The target was the C-terminal domain of gst-36, a probable glutathione S-transferase from Caenorhabditis elegans. Its binding site was a largely helical surface with hydrophobic patches among charged residues.

Target sequence: NAVDCARLDMIAEVIQEFMSSSGMGKFSRVLLGMIQANKEQFFKENVLPDVEKYAPIVEKFLLENGNNGLLLGDRETWVDVFAAESFSKLIDYGSPDALDAYPHILALINRVFNHPNIKKYVSQRKATPA

Starting design, a 71-residue minibinder: SKKERIKKAFKVFKRLIEDLLKLFLFVELNEDRFESPEEAEKLKKYLKKQAENYVKIFIEAVKSIINSSSS

Predicted structure:
Amino acid sequence: NAVDCARLDMIAEVIQEFMSSSGMGKFSRVLLGMIQANKEQFFKENVLPDVEKYAPIVEKFLLENGNNGLLLGDRETWVDVFAAESFSKLIDYGSPDALDAYPHILALINRVFNHPNIKKYVSQRKATPA
Amino acid sequence: SKKERIKKAFKVFKRLIEDLLKLFLFVELNEDRFESPEEAEKLKKYLKKQAENYVKIFIEAVKSIINSSSS
Repeated sequence: NAVDCARLDMIAEVIQEFMSSSGMGKFSRVLLGMIQANKEQFFKENVLPDVEKYAPIVEKFLLENGNNGLLLGDRETWVDVFAAESFSKLIDYGSPDALDAYPHILALINRVFNHPNIKKYVSQRKATPA
Repeated sequence: SKKERIKKAFKVFKRLIEDLLKLFLFVELNEDRFESPEEAEKLKKYLKKQAENYVKIFIEAVKSIINSSSS
């Protein structure tokens, strides 16, 4: 319905703003070597401040949806996977404790990546320190 | 060395692309789980855009490494 469509758009905009923010928006460039930087220092000084700005908003969206592991409704929408993919990079390429303060975002990540059709590929993956 | 920098960049690139392909497979096998076909299409569009972005960044990183001042 129209209310759900408007809320979905709002959620997508918050995630997109996070992904285009000054620190987080450069993170993939640092990881891929386009920007020469100490990866751990860049993450702590530039990425984590953006996490602290946007993650509380996303965490609140999850709590407001009845704490069911989804951002909206009772079925997956594209923003659930968008958020899970976006925030999982913080753990996979940043630090393992990056989302310790945001247990509902962690639950969303687990829900998306533990789907039966994805689970076998994800279980073979290890954290990359580089 | 330039060779080692390119290898490192490629390792990260490969993992980023593999993650996107796993999510693309998820969409293809689970379209009926989404609220509507439009939601599945939005995700496919996002995943394609992200793949293109990672390719672009990787190519630019390799060009920068090749053109850098090193012996």

Helix 1 of the binder ran from target L31 and L32 past Y93 to H115 and I118. The binder's loop met target E76 and T77, and helix 2 covered target W78, E85 and M34. The structures were predicted, and every effect on binding was judged from a model's assessment of the interface, with nothing measured. Each step mutated the template, the best design up to that point.

## Step 1: N30S

N30S, in helix 1, was predicted to be neutral and was not kept. Serine hydrogen-bonded to target N117, which asparagine had only grazed, but backbone hydrogen bonds from binder D32 and E35 to target R75 and E76 were lost, perhaps offsetting the new bond.

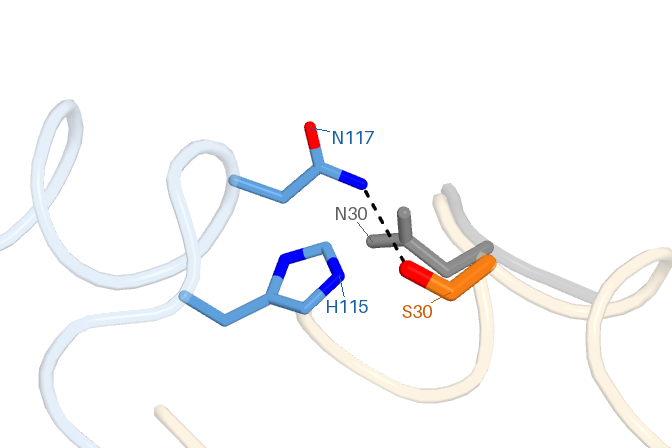
N30S near target H115 and N117, with the old side chain gray, the new one orange and target residues blue. The close-ups each come from a single predicted structure, whose polar contacts are dashed; the description keeps to bonds found in a majority of the models.

## Step 2: D19W, F26K, Y46T

The calculation strongly disfavored D19W, F26K and Y46T together. In the template, D19 formed salt bridges with target K89 and R125, F26 lay against target H115 and I118, and Y46 engaged target W78, F82 and E85. The mutant could not be placed reliably, so the loss could not be traced to any one contact.

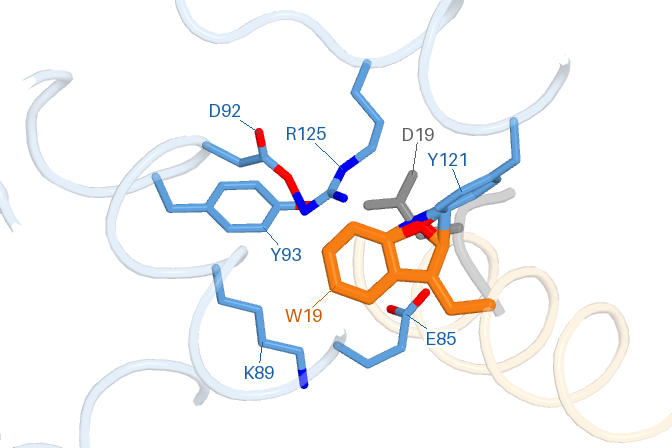
D19W with target E85, K89, D92, Y93, Y121 and R125.

## Step 3: K22R

K22R, in helix 1, made no appreciable predicted difference, and the template was unchanged. Both long, positively charged side chains rested against target Y121.

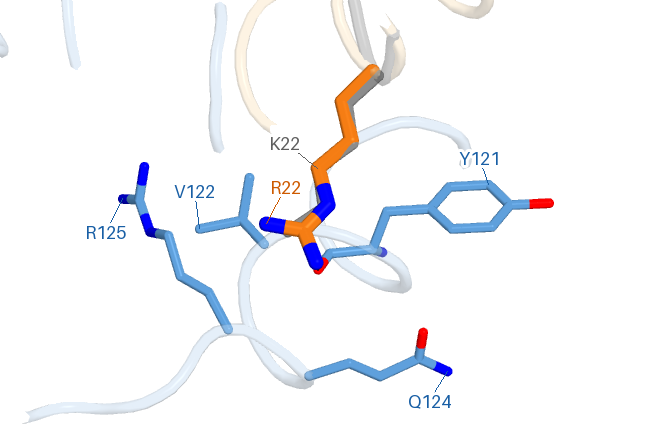
K22R beside target Y121, V122, Q124 and R125.

## Step 4: F26Y

F26Y, in helix 1, gave a large predicted gain and became the template. The ring still packed against target H115 and I118, while the added hydroxyl hydrogen-bonded to target E76. Gaining a polar partner without giving up aromatic packing probably explained the benefit. Elsewhere, binder R15 formed a salt bridge with target D92.

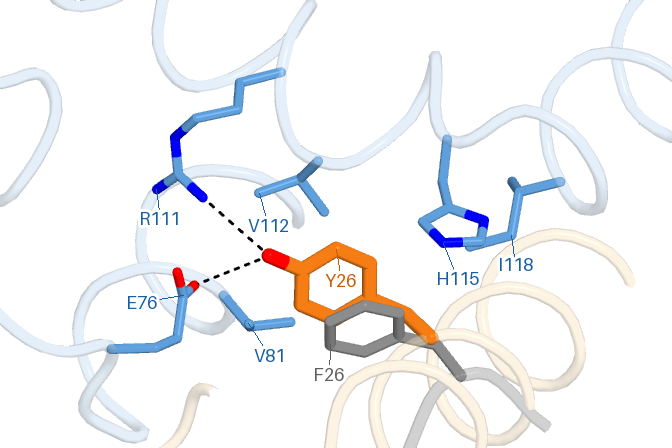
F26Y among target E76, R111, H115 and I118.

## Step 5: D19E, Y46M

Pairing D19E with Y46M was predicted to be strongly deleterious. The longer E19 reached target K89 and Y93, but binder R15 lost its salt bridge with target D92. In helix 2, M46 still touched target W78 and F82 but lacked tyrosine's hydrogen bond to target E85. Either mutation could have been responsible.

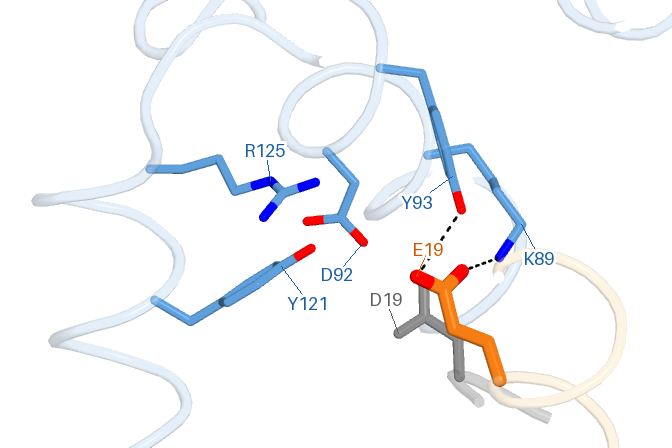
D19E near target K89, D92, Y93 and R125.

## Step 6: R15E, F34Q

A large predicted loss followed R15E and F34Q. The charge reversal replaced a salt bridge to target D92 with a hydrogen bond to target Y93. In the loop, Q34 hydrogen-bonded to target R75 but gave up phenylalanine's packing on target E76 and T77, and neighboring backbone hydrogen bonds disappeared. Both regions plausibly contributed.

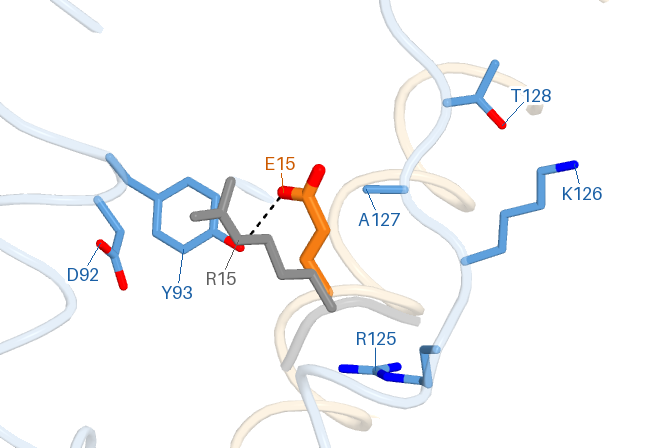
R15E with target D92, Y93 and R125.

## Step 7: D19E, L20A, K42L

The set D19E, L20A and K42L was heavily disfavored by the calculation. E19 added bonds to target K89 and Y93, again as binder R15 lost its bridge to target D92. A20 no longer reached target E85, whereas L42 retained contact with target W78. The new polar contacts evidently did not make up for the losses.

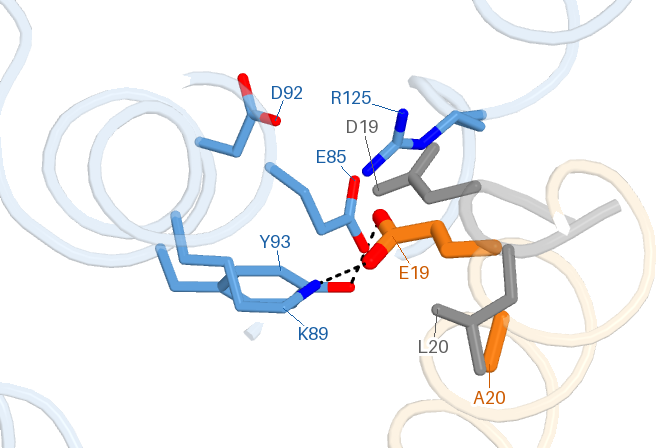
D19E and L20A near target E85, K89, D92, Y93 and R125.

## Step 8: E39N

E39N, in helix 2, produced a large predicted loss. Like glutamate, asparagine touched target T77 and hydrogen-bonded to the backbone of target W78, so its own contacts did not explain the result. The cost may have been indirect, since binder Y46 lost contact with target W78 and binder R15 its bridge to target D92.

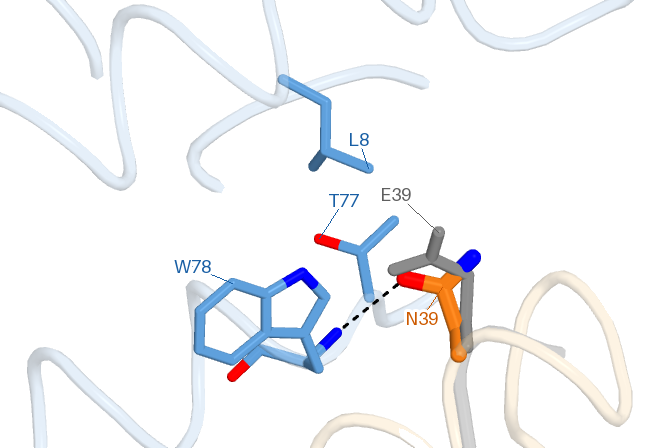
E39N beside target L8, T77 and W78.

## Step 9: R15N, Y26L, A61Q

Together, R15N, Y26L and A61Q were predicted to be highly deleterious. Uncharged N15 could not form the salt bridge with target D92. L26 still touched target I118 but lost H115 and the hydrogen bond to E76, a likely cost given step 4. In helix 2, Q61 kept alanine's contact with target M34 and added a hydrogen bond to the backbone of target G33.

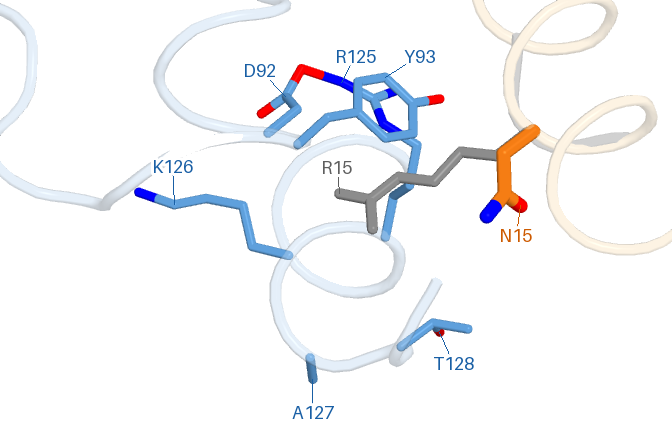
R15N near target D92, Y93 and R125.

## Step 10: Y46K

The calculation disfavored Y46K. Lysine lay against target W78 and F82, as tyrosine had, but despite its positive charge it did not replace the hydrogen bond to target E85. Methionine had also missed that bond in step 5, suggesting that a rigid ring with a polar tip suited this position better than a flexible chain.

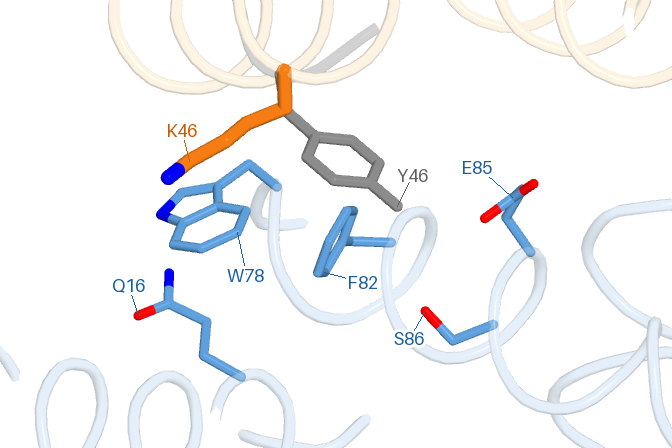
Y46K among target W78, F82, E85 and S86.

## Step 11: F58Y

F58Y, in helix 2, was a predicted loss. Either ring only brushed target L32, and the hydroxyl, unlike that of binder Y26, found no partner on the target. Binder E35 lost contact with target R75, but the contacts offered no clear explanation.

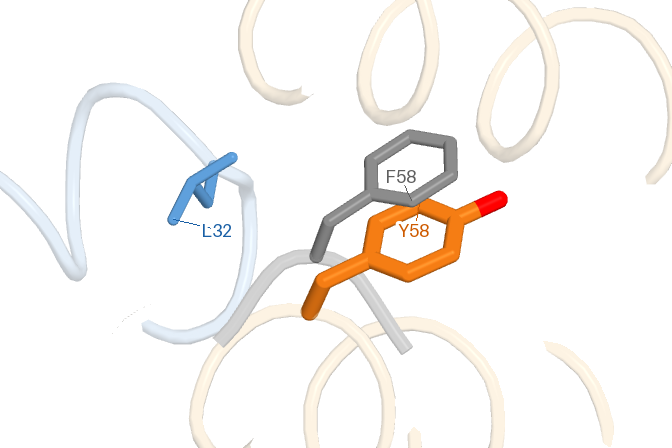
F58Y next to target L32.

## Step 12: R15Q, F34H

R15Q with F34H was strongly disfavored by the calculation. Q15 stayed against target Y93 but lost the salt bridge with target D92. H34 made no consistent contact with the target, and the backbone hydrogen bond between binder E35 and target E76 vanished. As in step 6, this suggested that phenylalanine helped to seat the loop, although its effect was not isolated.

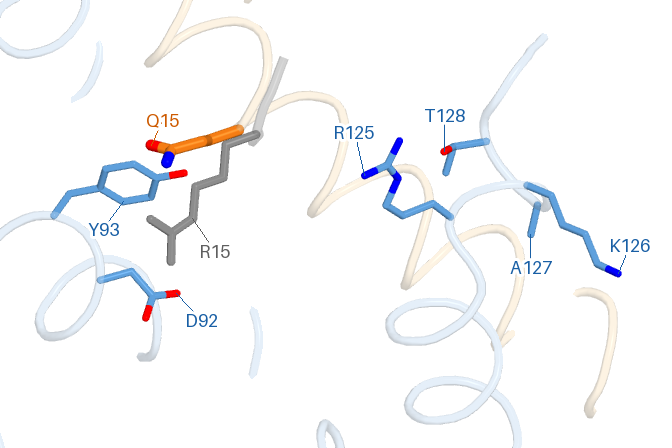
R15Q beside target D92, Y93 and R125.

## Step 13: V12T, Y26F

Combining V12T with Y26F brought a large predicted loss. In helix 1, T12 preserved valine's contacts with target L31 and L32. F26 still packed against target H115 and I118 but could not hydrogen-bond to target E76. Because it undid step 4, this reversion was the likelier cause.

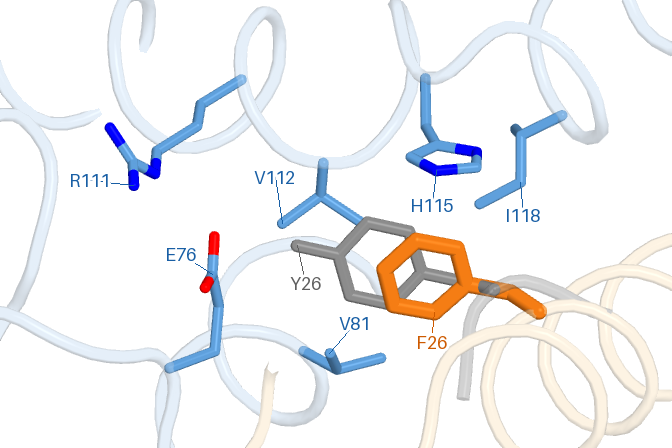
Y26F with target E76, R111, H115 and I118.

## Step 14: A9S, V12T, R33G

The helix 1 mutations A9S, V12T and R33G were predicted to be beneficial as a set, and all entered the template. S9 hydrogen-bonded to the backbone of target L32, a residue that alanine had scarcely reached, and T12 kept the packing on target L31 and L32. G33 removed a positive charge close to target R111. The new bond or reduced repulsion may have outweighed the lost salt bridge between binder D19 and target R125.

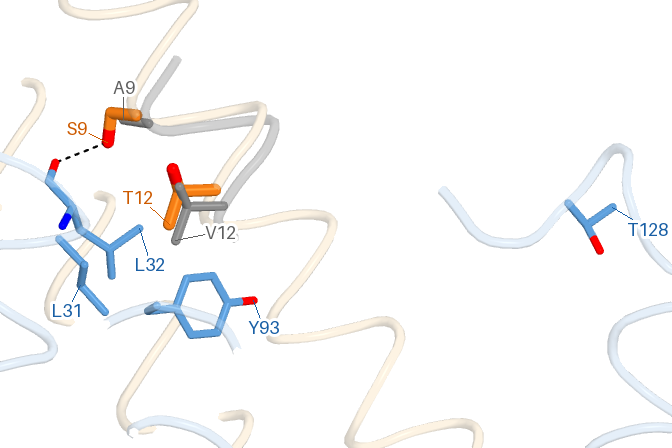
V12T and A9S near target L31, L32 and Y93.

## Step 15: E18S, E35L, E39Q

E18S, E35L and E39Q were jointly neutral in the calculation and were not carried forward. Binder position 18 had no lasting target contact in either form. L35 removed a negative charge near target D74 but lost the backbone bond to target E76, and Q39 lost its bond to the backbone of target W78. Both instead packed against W78 in a shifted pose, where binder Y26 no longer bonded to target E76. New hydrogen bonds from binder R5 and D19 may have compensated.

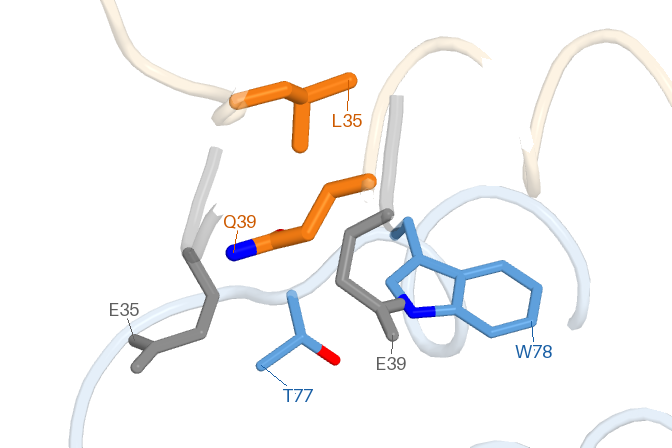
E35L and E39Q by target T77 and W78, with the old binder laid onto the new pose.

## Step 16: D32N, K42M

D32N plus K42M was predicted to be deleterious. Near the end of helix 1, N32 kept the backbone hydrogen bond to target R75, and in helix 2, M42 kept the packing on target W78. Each mutation removed a charge, but the contacts did not account for the loss.

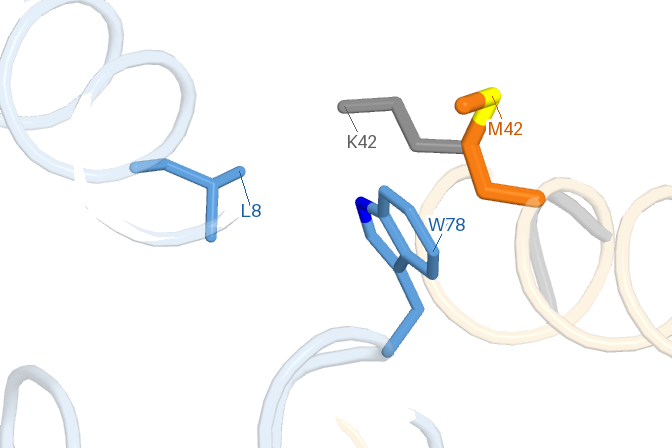
K42M beside target L8 and W78.

## Step 17: L16F, L43A

The calculation favored L16F with L43A, and both were kept. In helix 1, leucine had touched target L32 and Y93, and the larger F16 also reached target S28, L31 and K89. In helix 2, the smaller A43 still met target W78 and V81, while binder L47 gained contact with V81. Fuller packing by the ring was a plausible cause, though neither mutation was tested alone.

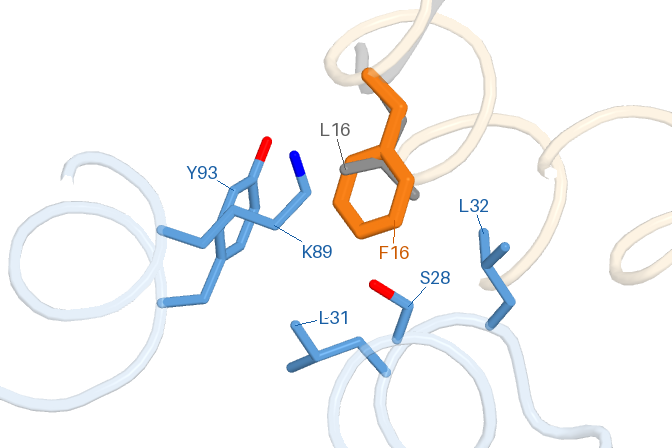
L16F among target S28, L31, L32, K89 and Y93.

## The final design and the target's preferences

The best design came from step 17. It carried A9S, V12T, L16F, F26Y, R33G and L43A, and showed a large predicted gain over the start, with a confidently modelled interface.

Final sequence: SKKERIKKSFKTFKRFIEDLLKLFLYVELNEDGFESPEEAEKAKKYLKKQAENYVKIFIEAVKSIINSSSS

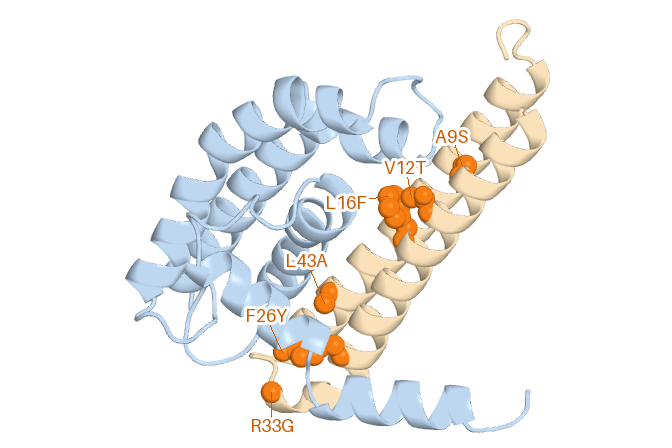
The final complex, with the target pale blue, the binder pale orange and side chains changed from the start as orange spheres.

The predictions most clearly favored tyrosine at binder positions 26 and 46, each combining ring packing with a hydrogen bond to a glutamate: target H115, I118 and E76 for the first, and target W78, F82 and E85 for the second. Single mutations also favored binder E39 over asparagine and F58 over tyrosine.

Less certainly, because the mutations came in groups, the calculation favored a binder with phenylalanine at 16 and 34, serine at 9, leucine at 20, arginine at 15 beside aspartate at 19, and no positive charge at 33, near target R111. The main changes it disfavored were removing the ring or hydroxyl of either tyrosine, replacing E39 with a shorter uncharged side chain, and exchanging R15 and F34 together for other polar residues.